# Side-chain replacements in a minibinder against PhoU

A tryptophan, paired with a nearby phenylalanine, marked one end of a largely helical site on PhoU, the phosphate-specific transport system accessory protein from Bacillota. A 66-residue minibinder was modelled against it. All structures and effects described here came from computation, and none was confirmed by experiment.

Target sequence: MSPRIIFDNELKLLRENVAQMARKVEESYDELFKALAEQDENKIMELKKNDKAVSKKQREIESQCLFLITKQQPIVGDLRVVTASLKVVTDIERVGDHVSDMADLLLRLQMKDLSLFSVHVETMIMATREMLHEAVEMFIARDMEAAKRVIREDDIIDECFNKVKYDLIDSLKREVKDADECIDVLMLAKYLEKIGDHAVNIGEWEIFQETGNISDMRLL

Starting binder: QSEYIFQLQVLFELFVKRYPESAKKAAELFSKIVERFVENNDDLDPEDLELVEKFFAEIKKVIESQ

Computed backbone of the complex, before any changes:
């Protein structure tokens, strides 16, 4: 089997592994809010144990990337696939961290219905979930037009965050005794906003994978 | 080509994360590559490509010695 065919097969496997990692995190997100809706505190505690599986998958992908560069010095286009995958994996791992942090907040809130604090939290949860799904699917499919759409959808998340914030401010003006819980709900909304930011980053990495353009990206 | 240097940086950072105790020579080579890239108006000449080959060879050597 030629070195080029072997390398193409490894890039396909790399993309499959990124997809598997992303699906583990998407499932954790879904199970988190399903557990809230069902008032199942034990399920939330079980979710926190799954962090190791995501971290293990991330390390496998990172090792795979290092292995690929030792087998054949890749051309610029192939290197983009590896590089973009590494950056996307970092964003996916951060989403997993935020799901775990939200799990901690839901336990502190004693699994209370979040609509008691703001009706806009549910809208934000649903919009963030859709954005994350679209980001994962567009990266795997290498769909640059979908990537541009995902990047524009962040405005919806930002607007929801502001509405949640204003509802919490109004609640505090009426009854200060719930202040600790209002802060916890605000922090939960902030984690949802951060997940939207990571979906935007994944969209930007897809554009980089297709074009090599880094001049408009928020890079360090 | 700034795109290529960015990609080398991403790979170097991963390598250092994974093999921090064995990264000194790769770091010296990467620093030289960046210096040459800047000196050559964001381009690499044939001598600079040799530096890139040495960089990958050093990374490979460390990974395979594991």

The binder laid its first helix along the site, with its third helix beside the target's Leu66, Ile69 and Thr70. Each candidate carried one or more binder replacements and was compared with the baseline, the best design up to that point.

## The second helix and the polar rim

With lysine 24 to glycine engineered into the binder, the target was predicted to find it an essentially unchanged partner. Neither residue, on the second helix, made lasting contact with the target. The starting design remained the baseline.

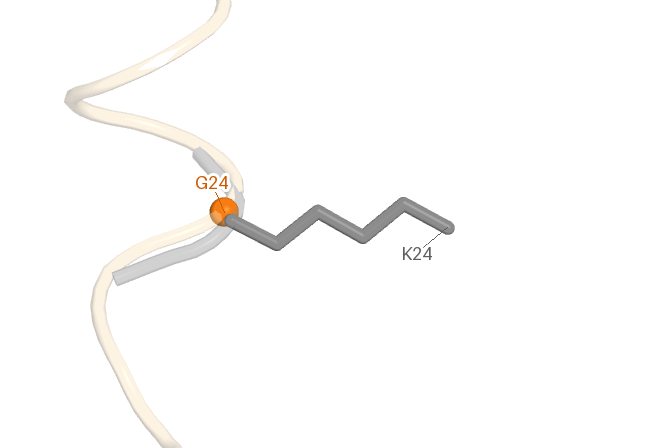
Lysine 24 to glycine, with no target residue near enough to draw; close-ups show old side chains gray, new ones orange and target residues blue. Each close-up shows one of several predicted models, with close polar atoms joined by dashes; the text counts only contacts that most of the models share.

Against the baseline, arginine 18 to histidine roughly tied on predicted affinity and was not adopted. On the first helix, Arg18 had hydrogen-bonded to the target's Ser63 and rested on Leu66. Histidine kept Leu66 and bonded to Glu62 instead, apparently an even exchange.

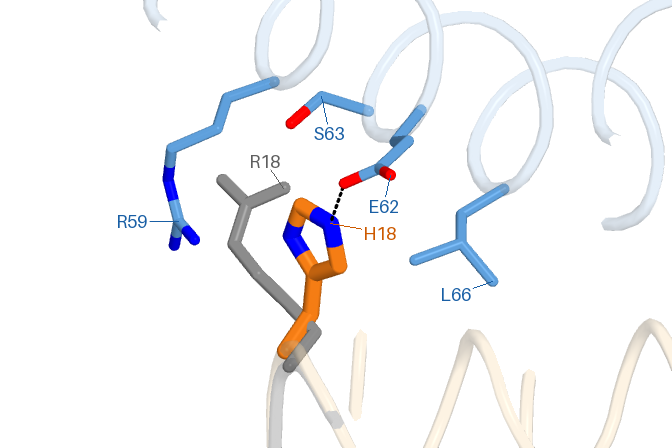
Arginine 18 to histidine beside target Arg59, Glu62, Ser63 and Leu66.

## The first helix and the aromatic patch

Tyrosine 4 to leucine, glutamine 7 to serine, arginine 18 to histidine and isoleucine 63 to valine were together expected to weaken binding greatly. The candidate could not be placed reliably. Smaller side chains may have given up the packing of Tyr4 and Gln7 around target Leu79 and of Ile63 on Leu66 and Thr70, but their effects could not be separated.

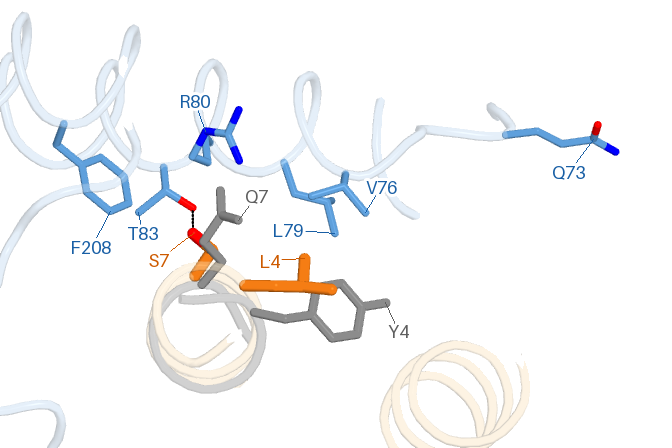
Glutamine 7 to serine and tyrosine 4 to leucine near target Val76, Leu79, Arg80 and Thr83.

Given phenylalanine 6 to lysine, the binder became a looser predicted partner. Phe6 had lain against the target's Trp205, Phe208, Ile214 and Leu219. Lysine kept only Leu219 of these and turned toward Asp216 and Leu220, suggesting that a flexible, charged chain was a poor substitute for a ring on this hydrophobic patch.

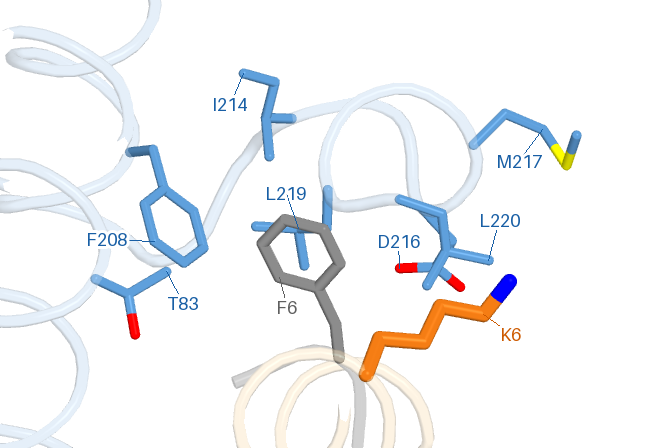
Phenylalanine 6 to lysine near target Phe208, Ile214, Asp216, Leu219 and Leu220.

Glutamine 7 to histidine won on predicted affinity and became the baseline. Histidine preserved the packing on target Leu79, Arg80, Thr83 and Phe208 and the hydrogen bond to Thr83, while losing the bond to the Arg80 backbone. A rigid, polar ring may have fitted this partly hydrophobic pocket better, although the contacts alone did not explain the gain.

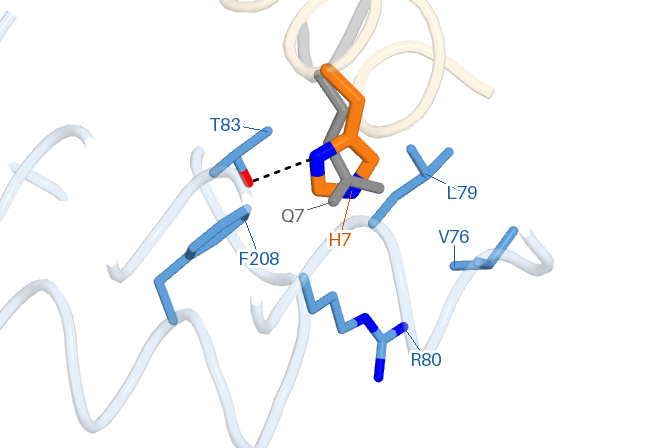
Glutamine 7 to histidine among target Leu79, Arg80, Thr83 and Phe208.

## The flanks of the interface

Tyrosine 4 to histidine, valine 10 to methionine, phenylalanine 15 to tyrosine and lysine 60 to threonine were predicted to weaken binding sharply. Position 4 lost its packing on target Leu79 and a hydrogen bond to Gln73, Met10 exchanged Leu86 for Lys87, and Thr60 scarcely reached Thr70. Tyr15 made no stable contact. Several losses probably added up.

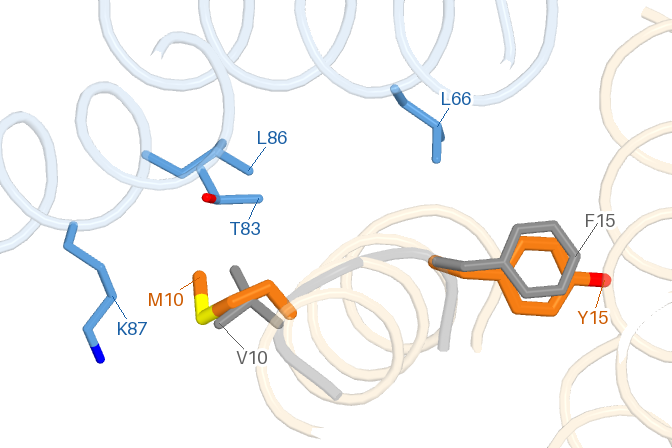
Valine 10 to methionine and phenylalanine 15 to tyrosine near target Leu66, Thr83, Leu86 and Lys87.

With glutamate 3 to serine, phenylalanine 15 to methionine, lysine 17 to serine and glutamate 53 to tyrosine, the modelled partnership was far looser. Salt bridges vanished from Glu3 to target Arg80 and from Lys17 to target Glu62. New packing by Met15 on Leu66 and Tyr53 on Gln73 apparently could not compensate.

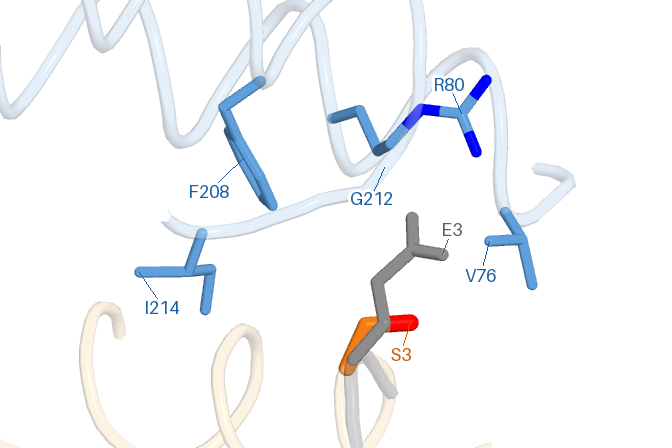
Glutamate 3 to serine near target Arg80, Phe208 and Gly212.

The candidate combining serine 2 to asparagine, leucine 14 to isoleucine, arginine 18 to histidine and glutamate 64 to leucine beat the baseline on predicted affinity, and all four replacements were carried forward. Asn2 settled against target Ile214, while Ile14 retained Glu62, Leu66 and Leu86. His18 spread across Arg59, Glu62, Ser63 and Leu66, hydrogen-bonding to Glu62, and Leu64 grazed Thr70. Closer packing at the edges may have helped, but no single replacement could be credited, and His18 alone had earlier been neutral.

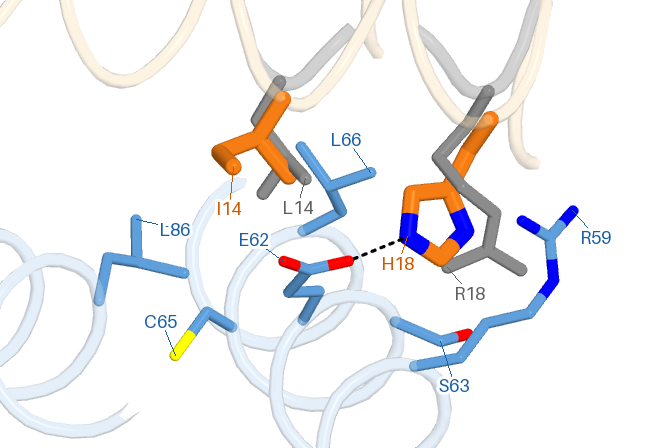
Arginine 18 to histidine and leucine 14 to isoleucine near target Arg59, Glu62, Leu66 and Leu86.

## The helical bundle and the hydrophobic center

Isoleucine 33 to threonine was expected to weaken binding severely. Ile33, on the second helix, had made no lasting target contact, yet the candidate docked differently, with Thr33 brushing the target's Ile69 and Thr70. The polar replacement may have disturbed packing among the binder's own helices.

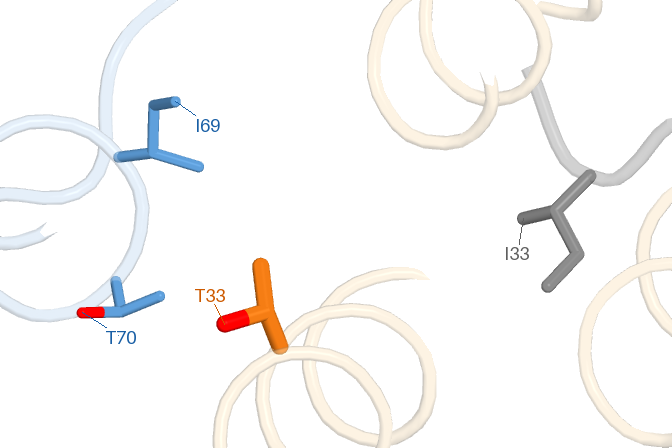
Isoleucine 33 to threonine with target Ile69 and Thr70.

Carrying leucine 11 to arginine, lysine 17 to glycine, isoleucine 63 to leucine and leucine 64 to phenylalanine, the binder was predicted to be a much looser partner. Arg11 still touched target Ile69 but brought a charge into hydrophobic surroundings, and Gly17 gave up the salt bridge to Glu62. Either could have outweighed the packing retained by Leu63 and the new contacts of Phe64 with target Phe67 and Lys71.

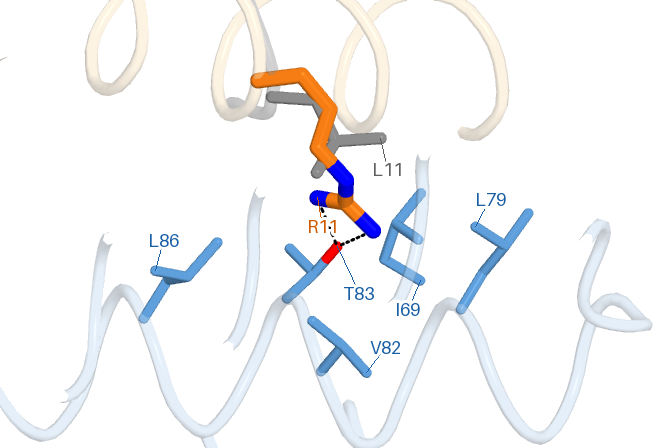
Leucine 11 to arginine near target Ile69, Leu79, Val82 and Leu86.

Leucine 11 to lysine, isoleucine 14 to phenylalanine, phenylalanine 15 to valine and phenylalanine 56 to methionine together lost heavily on predicted affinity. No dependable binding arrangement emerged. The replaced residues had lined the target's Leu66, Ile69 and Leu86, where added charge and altered shapes plausibly fitted badly.

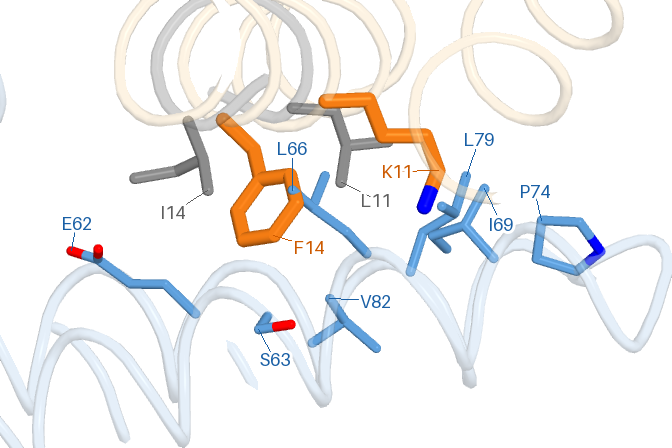
Leucine 11 to lysine and isoleucine 14 to phenylalanine near target Glu62, Leu66, Ile69 and Leu79.

Phenylalanine 6 to tryptophan, valine 10 to leucine, leucine 11 to tyrosine and lysine 60 to serine were predicted to weaken binding substantially. Tyr11 gained packing and hydrogen bonds around target Leu79 and Thr83, but the binder shifted. Trp6 left Trp205 and Phe208, Leu10 left Thr83 and Leu86, and Ser60 left Thr70. The added bulk may have levered the first helix out of position.

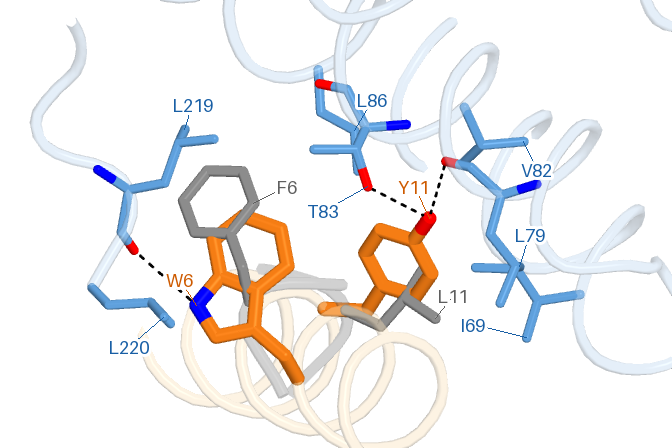
Phenylalanine 6 to tryptophan and leucine 11 to tyrosine near target Ile69, Leu79, Thr83 and Leu219.

With serine 65 to alanine, the target was predicted to find the binder a far looser partner. The binder docked differently, although neither residue, at the end of the third helix, held any target contact. The contacts offered no explanation.

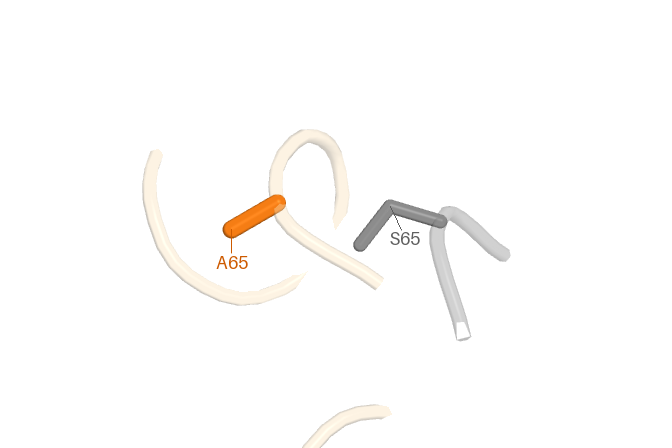
Serine 65 to alanine, with no target residue near enough to draw.

Isoleucine 14 to valine fell far behind the baseline on predicted affinity. Ile14 had spanned target Glu62, Leu66 and Leu86, whereas valine touched only Leu86 and Lys87 in a shifted complex. Since leucine had covered the same span as isoleucine, valine was probably too short.

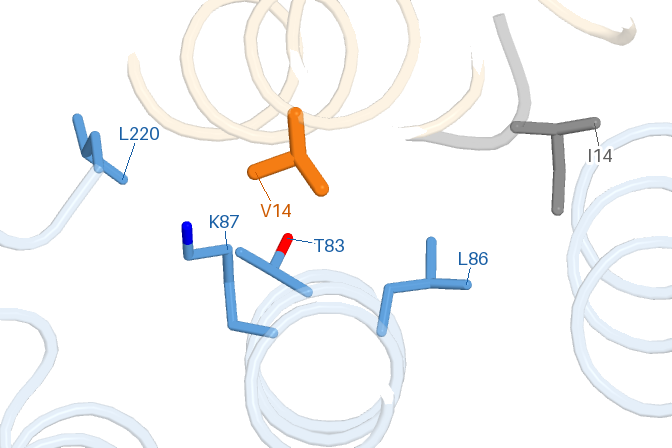
Isoleucine 14 to valine near target Thr83, Leu86 and Lys87.

## The charged edges and neighboring packing

Glutamate 3 to tyrosine, isoleucine 14 to phenylalanine, lysine 17 to tyrosine and leucine 64 to asparagine were expected to weaken binding drastically. The modelled placement was unreliable. The candidate lacked the charges that had paired with target Arg80 and Glu62 and carried a bulky ring at position 14, all plausible contributors.

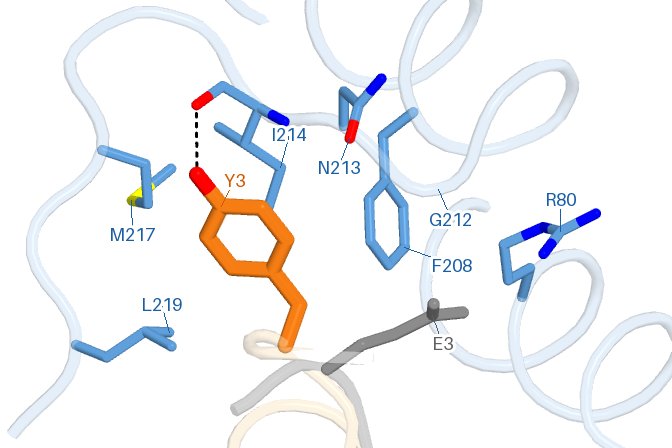
Glutamate 3 to tyrosine near target Arg80, Phe208, Gly212 and Ile214.

Glutamate 13 to asparagine left the binder an almost unchanged predicted partner and was not kept. Neither side chain engaged the target steadily, and binder Phe6 lost its contact with target Thr83 at no evident cost.

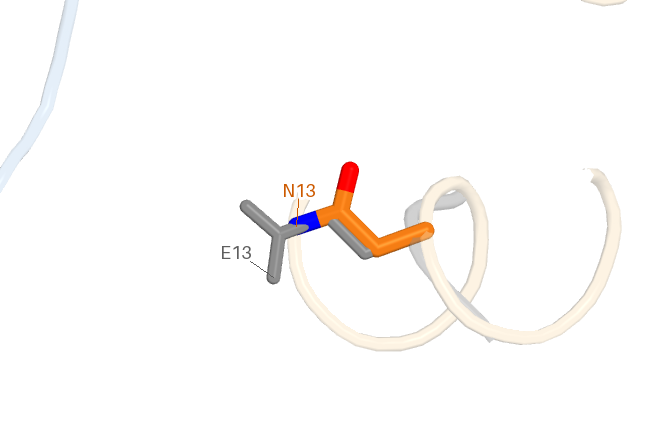
Glutamate 13 to asparagine, with no target residue near enough to draw.

Isoleucine 63 to valine lost by a wide margin on predicted affinity. The shorter side chain no longer rested on target Leu66 and Thr70, the binder shifted, and its Phe6 came off Trp205. This third-helix contact therefore seemed to brace the whole interface.

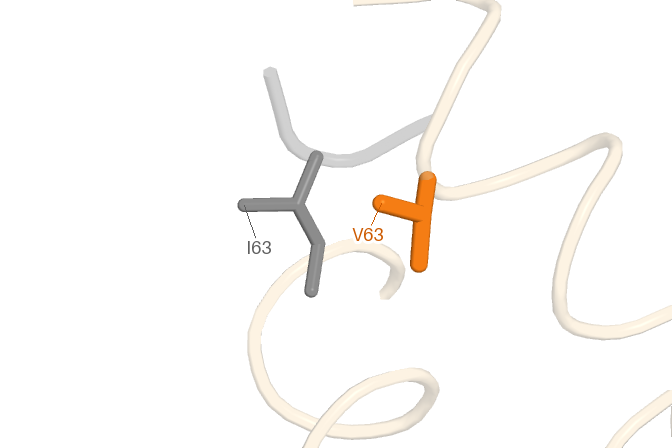
Isoleucine 63 to valine, with no target residue near enough to draw.

Histidine 7 to serine, leucine 11 to isoleucine, isoleucine 14 to valine and lysine 32 to methionine were predicted to weaken binding greatly. No trustworthy complex resulted. Val14 had already been costly alone, and Ser7 was probably too small to fill the pocket between target Leu79 and Phe208.

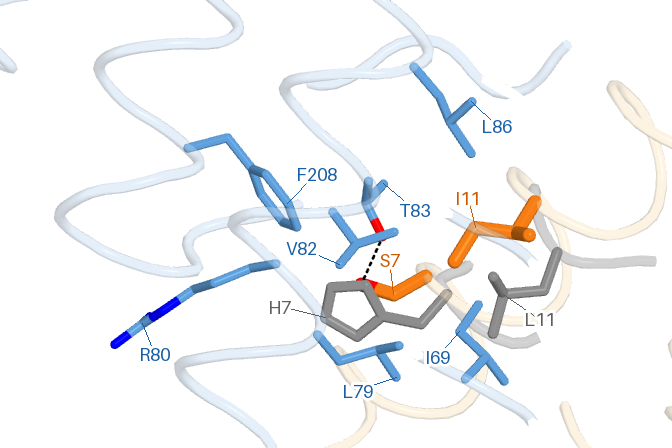
Histidine 7 to serine and leucine 11 to isoleucine near target Ile69, Leu79, Thr83 and Phe208.

## What the predictions favored

The best design carried serine 2 to asparagine, glutamine 7 to histidine, leucine 14 to isoleucine, arginine 18 to histidine and glutamate 64 to leucine. Its interface was modelled confidently, and it was predicted to bind far better than the starting binder.

Final binder: QNEYIFHLQVLFEIFVKHYPESAKKAAELFSKIVERFVENNDDLDPEDLELVEKFFAEIKKVILSQ

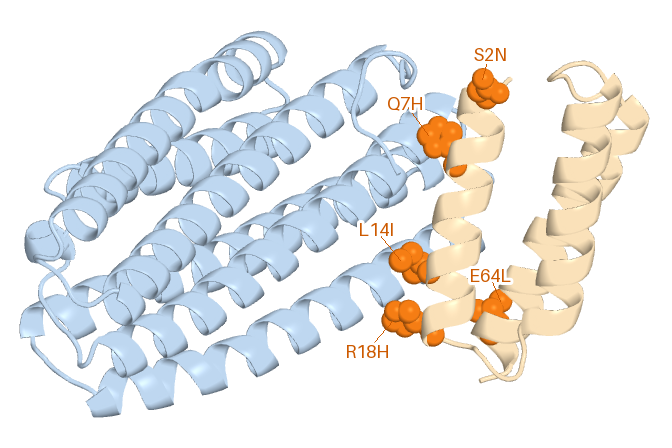
The final complex, with the target pale blue, the binder pale orange and side chains differing from the start as orange spheres.

The predictions favored a binder with phenylalanine at position 6 against the target's Trp205 and Phe208, histidine at 7 beside Thr83, and isoleucine or leucine at 14 between Leu66 and Leu86. Isoleucine at 63 supplied support on Leu66 and Thr70.

Evidence from combined replacements, which was less direct, favored hydrophobic Val10 and Leu11 at the center and Tyr4 on target Leu79. It also favored complementary charges at the edges, with binder Glu3 facing Arg80 and Lys17 facing Glu62.

The predictions disfavored lysine at 6, valine at 14 or 63, and combinations that put charge at 11, serine at 7 or extra bulk in the center. Among positions without target contacts, 13 and 24 tolerated the replacements tried, whereas Ile33 and Ser65 were better left in place.